The target, an IS4 family transposase from Paraburkholderia: MFWLTMISRCAPQAPAEAAFTPTEIELLERIVPDLPLTAQAPPLLRNLIKVARLGGYLGRASDAPPGNTVVWRGMRRLTDIQLGYELALNRSG

The starting binder, a nanobody: DVQLQESGGGLVQAGGSLRLSCAASGSTDSIFIMGWWRQAPGKEREFVARIVGDDLTPLADSVKGRFTISIDSAENTLALQMNRLKPEDTAVYYCFAVDLRLYWGQGTQVTVSS

Folding the sequences together gives this model.
């Protein structure tokens, strides 16, 4: 709990678009609900935590910050989800 | 407290190649994502490529098949190999890194002439 709050205060105002495409941000919003503590985090951190949670990060109060492995797994899952989403939008493929 | 330094920019004819480098120094062990953005005159910054871990390399559609991103973990150096360059690739290219904070380099100019 405290590390998420402290990191939010120490990682101000970075826009999510600095590290994520608009489509990735929209997909994360649709598929990973906010936890109460992360809902008011700066946009970059909020989305990074959502990616980590796709990769298996539990986000409990006592957990350490997400590590590289869970972020990498989450990004791979998001990439596969985006491929499926884009194929569905492009009806003839 | 990560510092990023870009190099490798310059003037090149259309169809040519450039290799950009970004050296990362400082507390680099926690970096999750590194990548490149670019900004052409009068335009907003545009995502180019990023690497997550050592083998997941998302690229912008406009550069797929022409650009390759890689990291040399022994030297903490991110590279962007740019092939078959076009005049519309002309921009300042910025290295970025993420470890729960966002770090930017100073930028390196790439100019592609007809």
């Amino acid at each position: 709990m405290f590390w998420l709050t402290m990191i939010s205060r120490c990682a101000p105002q970075a826009p999510a678009e600095a590290a994520f495409t608009p489509t990735e941000i929209e997909l994360l919003e649709r598929i990973v609900p906010d936890l109460p503590l992360t809902a008011q985090a700066p946009p970059l951190l909020r989305n990074l935590i959502k990616v980590a949670r796709l990769g298996g990060y539990l986000g409990r109060a006592s957990d350490a910050p997400p590590g590289n492995t869970v972020v990498w797994r989450g990004m791979r899952r998001l990439t596969d989800i985006q491929l499926g989403y884009e194929l569905a939008l492009n009806r003839s493929g | 407290d990560v510092q990023l330094q870009e190099s490798g920019g310059g003037l090149v004819q259309a169809g040519g190649s450039l290799r950009l480098s970004c050296a990362a120094s400082g507390s680099t062990d926690s970096i999750f994502i590194m990548g490149w953005w670019r900004q052409a005159p009068g335009k907003e910054r545009e995502f180019v490529a990023r690497i997550v871990g050592d083998d997941l390399t998302p690229l912008a559609d406009s550069v797929k098949g022409r650009f390759t991103i890689s990291i040399d973990s022994a030297e903490n150096t991110l590279a962007l190999q740019m092939n078959r360059l076009k005049p519309e690739d002309t921009a300042v290219y910025y290295c970025f890194a993420v470890d729960l904070r966002l770090y930017w380099g100073q930028g390196t100019q790439v100019t592609v002439s007809s």

The site was mostly helical. It offered nonpolar side chains such as I7, L44, L48, W72 and M75, backbone groups at A18 and A19, and the polar residues E24, N68 and R76. The nanobody met it with all three binding loops (CDR1 to CDR3) and part of its framework. Residues are numbered sequentially along each chain, and all substitutions were in the nanobody. Both the structures and the effects on binding were computed, and neither was checked by experiment.

The starting design served as the first template. D29S replaced a CDR1 aspartate that grazed the target's N68. By the model, binding was about as likely as before. The serine made a backbone hydrogen bond to N68, evidently of little net value, and was not retained.

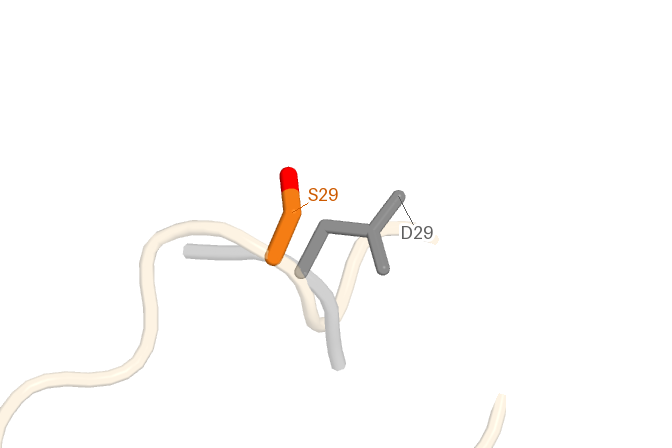
D29S, with the old side chain gray and the new one orange; target residues, blue in other close-ups, were too distant to be drawn. Here and below, any dashes link polar atoms that lie close in one sampled model; a bond that most other predictions lack is treated as absent in the text.

In CDR3, R101G removed an arginine that lightly touched the target's C10 and A11. The predicted chance of binding hardly moved, and the template stayed. Glycine only brushed the target's R9 and C10, exchanging one marginal contact for another.

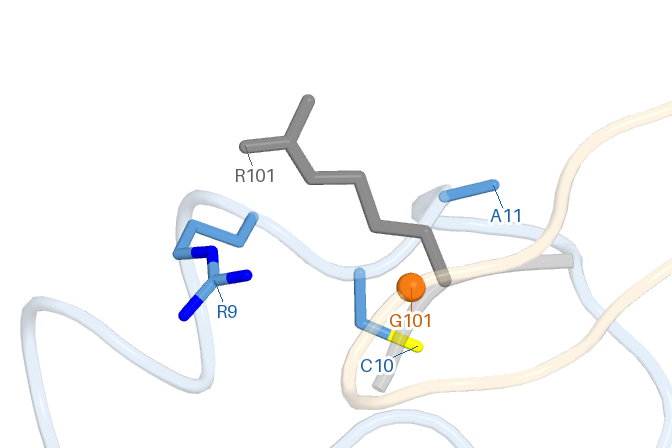
R101G beside target residues R9, C10 and A11.

I33T and L56M together altered a CDR1 residue resting on the target's F20 and a CDR2 residue lying against its M75 and R76. The model found this variant less likely to bind and could not place it reliably. Poorer nonpolar packing at either position could have been responsible.

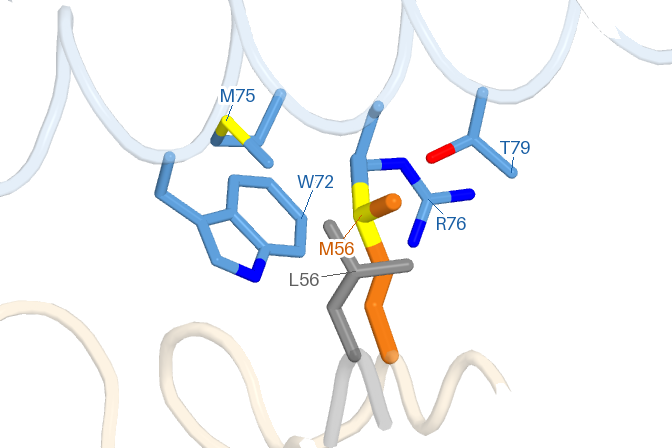
L56M near target residues W72, M75 and R76.

Another pair, L56A and V98S, shortened that same leucine and a CDR3 valine that met the target's L44. Binding was predicted to be less likely, and no dependable arrangement emerged. Both substitutions removed hydrophobic surface, a plausible cost that could not be divided between them.

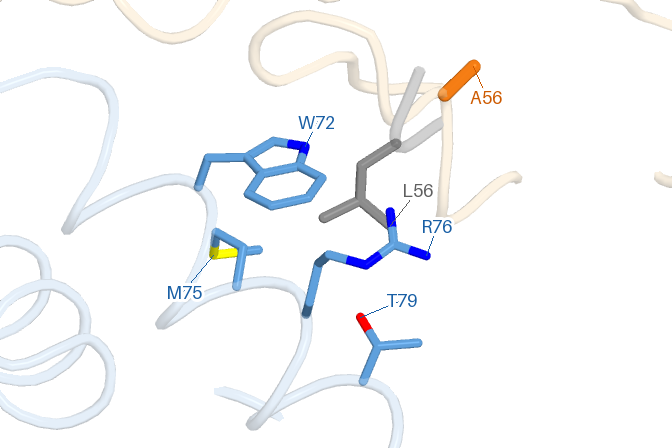
L56A laid onto the earlier pose, with target residues W72, M75 and R76.

F32K and T57N came next. In CDR1, F32 had lain against the target's L48, P66, G67, N68 and V71, while T57 in CDR2 had no lasting contact. This variant was far more likely to bind, by the model, and became the template. K32 kept those neighbors except P66, and added a hydrogen bond to N68 and a backbone hydrogen bond to the target's W72. The binder's L100 also gained the target's L45. Lysine can pack with its hydrocarbon stem while offering a polar tip, which may have suited this mixed surface. N57 made no steady contact, but its contribution could not be excluded.

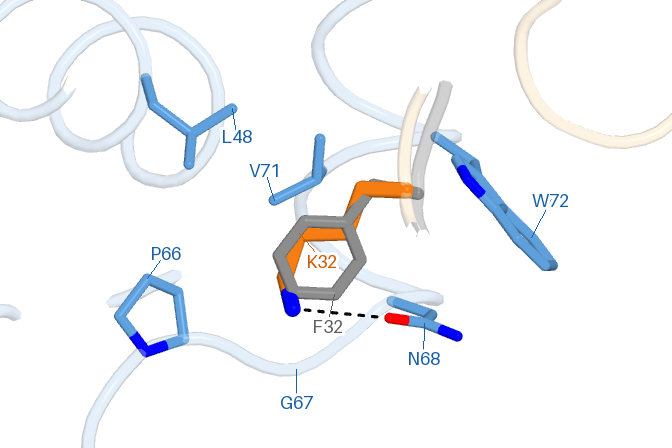
F32K among target residues L48, P66, G67, N68, V71 and W72.

R101G was then made in this template, where the arginine had no persistent partner on the target. The model judged binding more likely, and the substitution was carried forward. Glycine only skimmed the target's I7 and L44, so direct contacts explained little. It may have let CDR3 settle more favorably, in a way that depended on the substitutions already present.

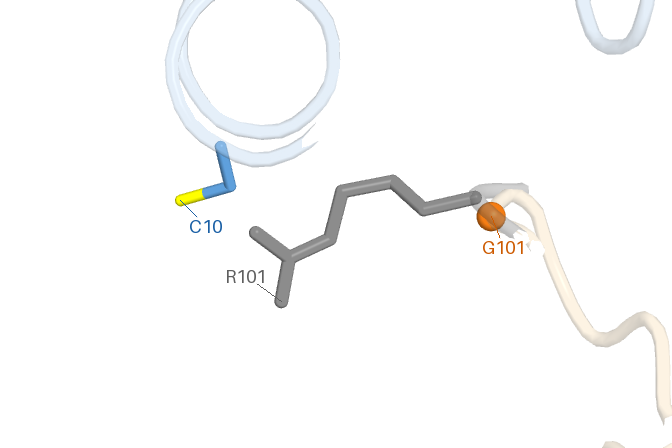
R101G with target residue C10.

The neighboring L100 now lay against the target's W3, I7, L45, P65 and P66. With L100N, predicted binding became far less likely. Asparagine held only L45, the nanobody shifted, and its K32 lost the hydrogen bond to N68. An amide of roughly leucine's size was probably a poor match for so nonpolar a patch.

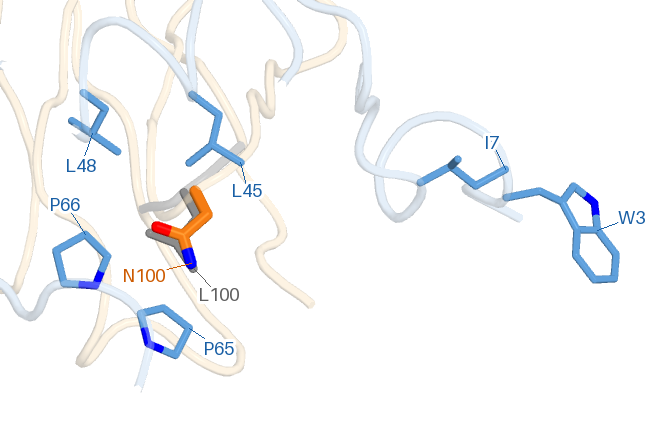
L100N with target residues W3, I7, L45, P65 and P66.

L56F and L100S changed both the leucine on the target's M75 and R76 and the leucine in that nonpolar patch. The variant was far less likely to bind in the model. The nanobody moved, F56 merely grazed the target's W72, and S100 found no stable contact. This agreed with a need for hydrophobic bulk at position 100, although the phenylalanine may have shared the blame.

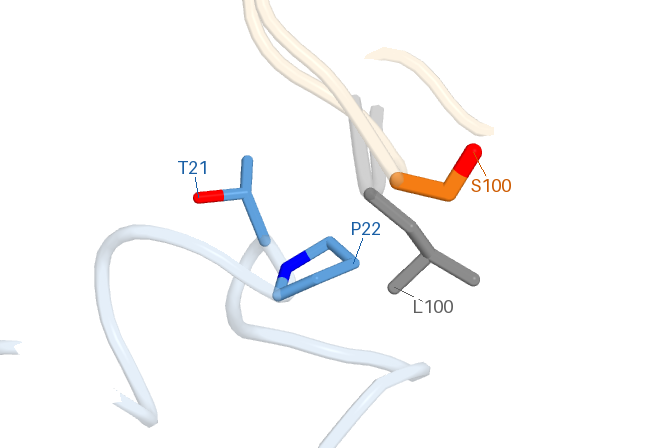
L100S, with the old binder laid onto the new pose, near target residues T21 and P22.

L102V shortened a CDR3 leucine that spanned the target's A14, A18 and L44. The modeled likelihood of binding fell. Valine kept only L44, while the binder's I33 lost the target's A19 and its V98 lost L44. Leucine's reach appeared to matter as well as its nonpolar character.

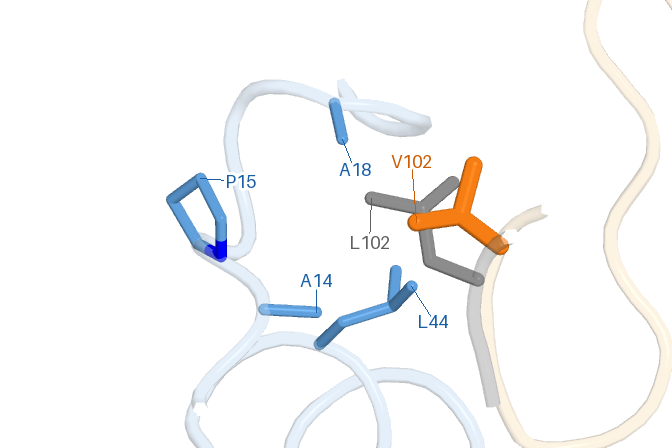
L102V with target residues A14, A18 and L44.

In CDR2, V52I and G53N enlarged a valine set against the target's W72 and M75 and a glycine just touching W72. The model rated the pair less likely to bind. I52 kept the valine's partners, but N53 had none. The binder's W104 gained the target's R9 and A11, while L100 lost W3 and I7 and I33 lost A19. The cost may have lain in this wider rearrangement.

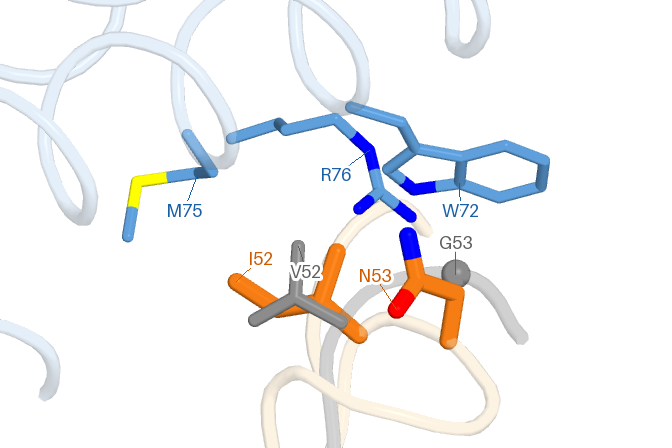
V52I and G53N with target residues W72, M75 and R76.

R50M removed a CDR2 arginine that formed a salt bridge with the target's E24 and a hydrogen bond to the backbone of A19. Binding became far less likely by the model, which gave no trustworthy placement. Methionine is long but uncharged and could supply neither interaction, the probable reason for the loss.

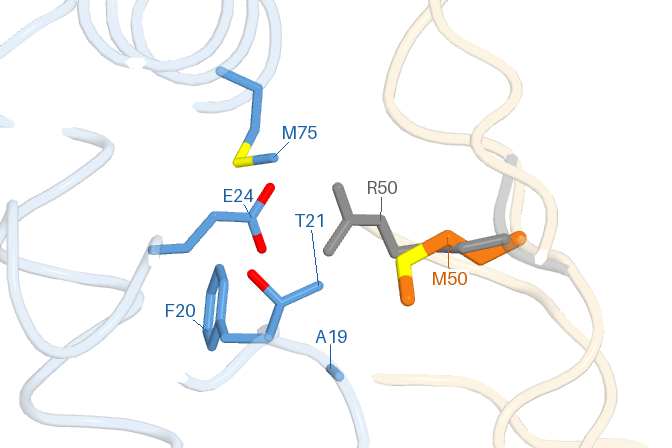
R50M laid onto the earlier pose, with target residues A19, F20 and E24.

G101N restored a side chain where glycine had skimmed the target's I7 and L44. The variant was computed to be less likely to bind. N101 and the binder's Y103 settled on the target's C10, and L102 formed a backbone hydrogen bond with its A11, but L100 gave up W3, I7 and P66. The loop seemed to have traded valuable packing for less useful contacts.

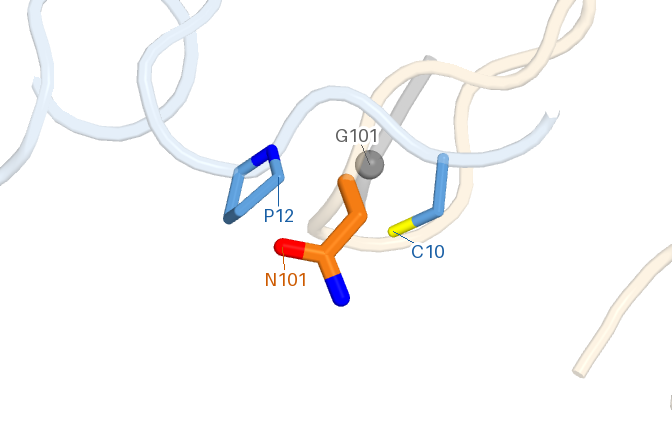
G101N with target residues C10 and P12.

K32R and V98T were introduced together. The lysine had touched the target's G67, N68 and V71, with hydrogen bonds to N68 and W72, and the valine had rested on its L44 and L48. The predicted chance of binding dropped sharply. R32 still packed there but bonded to the backbone of the target's P66 instead, and T98 scarcely reached the two leucines. Redirected hydrogen bonding, a hydroxyl beside nonpolar residues, or both may have been at fault.

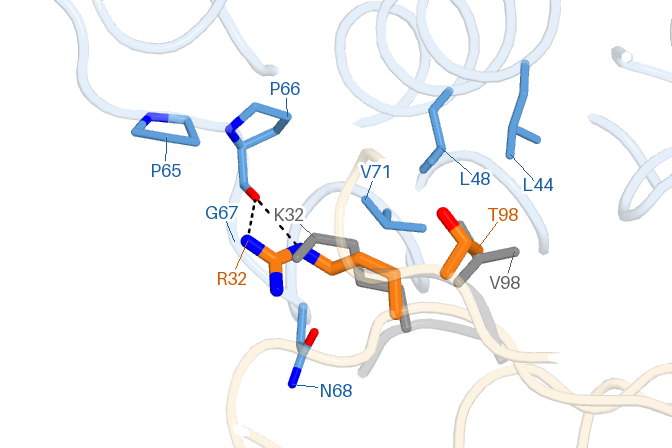
K32R and V98T with target residues L44, L48, P66 and N68.

P58L replaced a CDR2 proline that had no regular contact with the target. By the model, this variant was more likely to bind, and it became the template. L58 only brushed the target's T21, but the binder's D55 and L56 now packed against W72, and D55 hydrogen-bonded to it as K32 lost its own bond there. Removing the proline's constraint may have let CDR2 fit around the tryptophan.

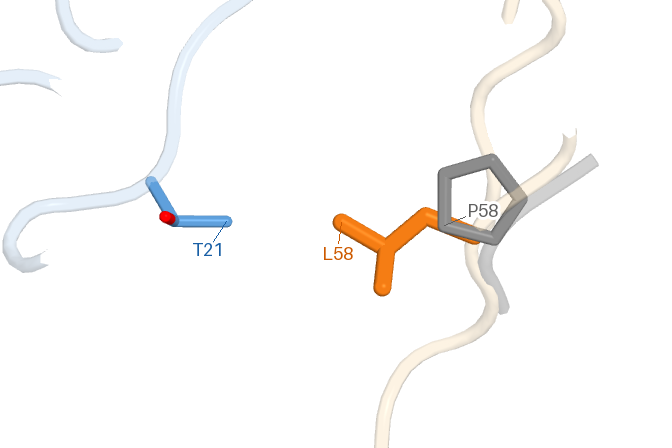
P58L beside target residue T21.

R50S put a small polar residue in place of the arginine that still engaged the target's E24 and A19 backbone. The model made binding far less likely and settled on no clear pose. Serine presumably lacked the reach and charge required, consistent with the result for methionine.

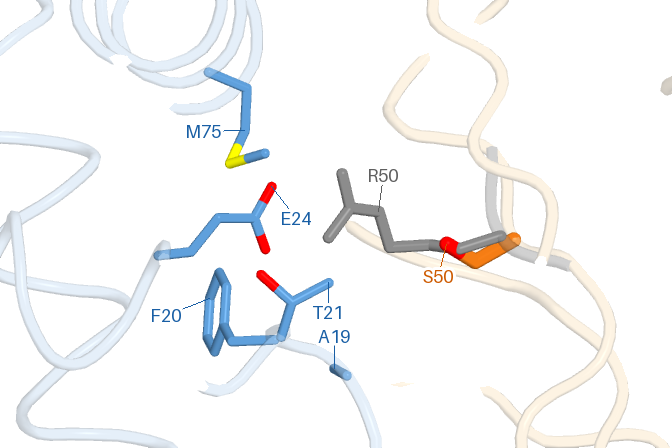
R50S laid onto the earlier pose, with target residues A19, F20 and E24.

I33E placed an acid where isoleucine had covered the target's A19 and F20. This variant was predicted to be far less likely to bind, and its position was uncertain. Burying a carboxylate against nonpolar side chains would be expected to carry a heavy desolvation cost.

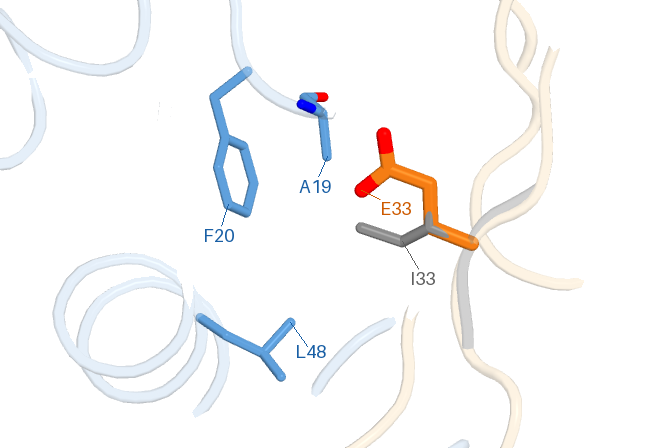
I33E laid onto the earlier pose, with target residues A19, F20 and L48.

I31L and V52T altered a CDR1 residue at the fringe of the target's N68 and the valine on its W72 and M75. Modeled binding was about equally likely, and the template was unchanged. Both new residues kept their predecessors' contacts, although I33 lost the target's A19. Threonine's resemblance to valine in shape apparently sufficed.

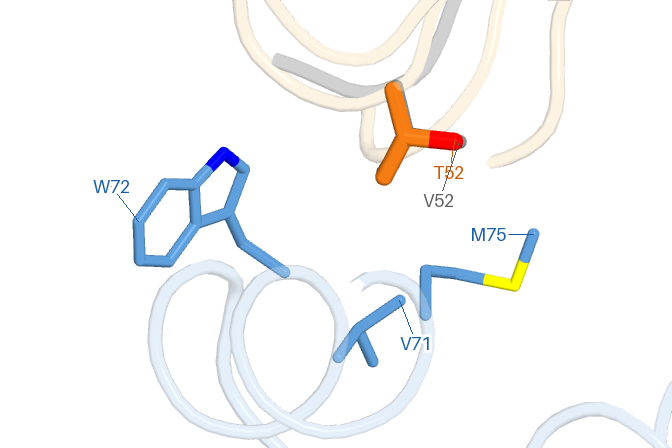
V52T with target residues V71, W72 and M75.

V52L lengthened the same valine against the target's W72 and M75. The model saw no real difference in the chance of binding, so valine stayed. Leucine retained both partners. The binder's D55 exchanged W72 for a salt bridge with the target's R76, and K32 regained its backbone bond to W72, changes that may have offset one another.

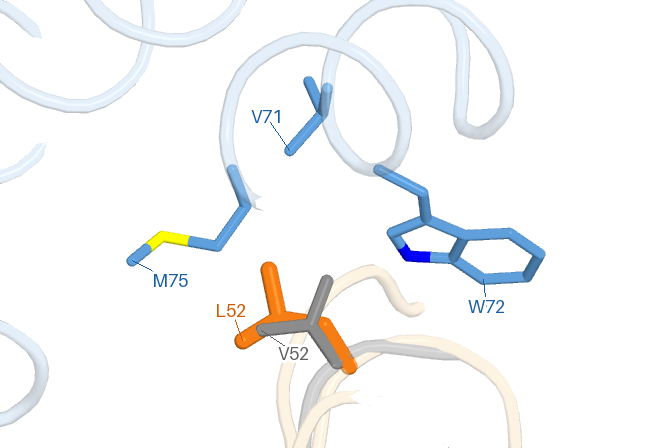
V52L with target residues V71, W72 and M75.

I33F substituted an aromatic ring for the isoleucine on the target's A19 and F20. Binding was less likely, according to the model. The ring kept both contacts and reached the target's L48, but the binder's D29 and K32 lost hydrogen bonds to N68, while S30 gained one. The extra bulk probably displaced CDR1.

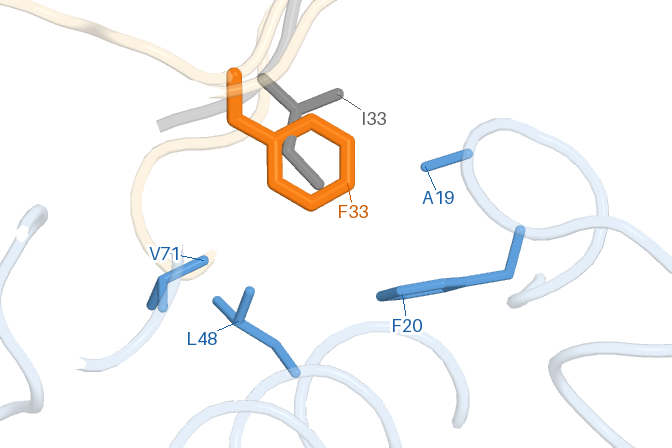
I33F with target residues A19, F20, L48 and V71.

The best design carried F32K, T57N, P58L and R101G. Its interface was confidently modeled, and it was predicted to be far more likely to bind than the start. Its sequence was: DVQLQESGGGLVQAGGSLRLSCAASGSTDSIKIMGWWRQAPGKEREFVARIVGDDLNLLADSVKGRFTISIDSAENTLALQMNRLKPEDTAVYYCFAVDLGLYWGQGTQVTVSS

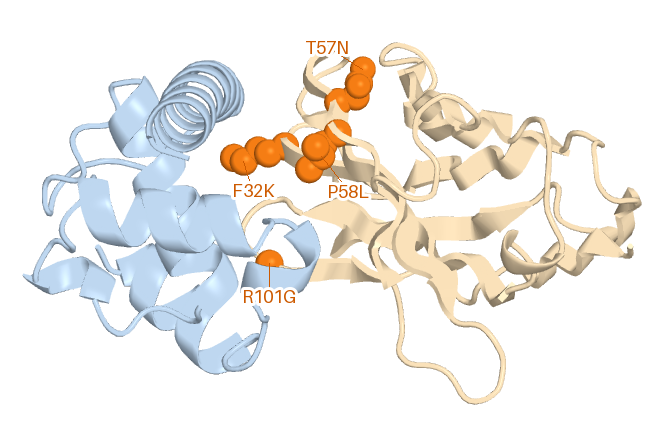
The final complex, with the target pale blue, the binder pale orange and the substituted side chains as orange spheres.

For this target, the predictions favored a binder with arginine at 50 to engage E24 and the A19 backbone, leucine at 100 for the patch around W3, I7 and L45, and isoleucine at 33 against A19 and F20. L102 supplied further nonpolar packing, as did L56 and V98, although those two were changed only in pairs. Lysine at 32, introduced alongside N57, suited the surface around the target's N68. G101 and L58 helped with little direct contact, perhaps through loop shape, and position 52 tolerated leucine or threonine. The predictions disfavored removing R50, placing polar residues at 100, putting an acid or a ring at 33, shortening L102, or gaining peripheral contacts at the expense of L100.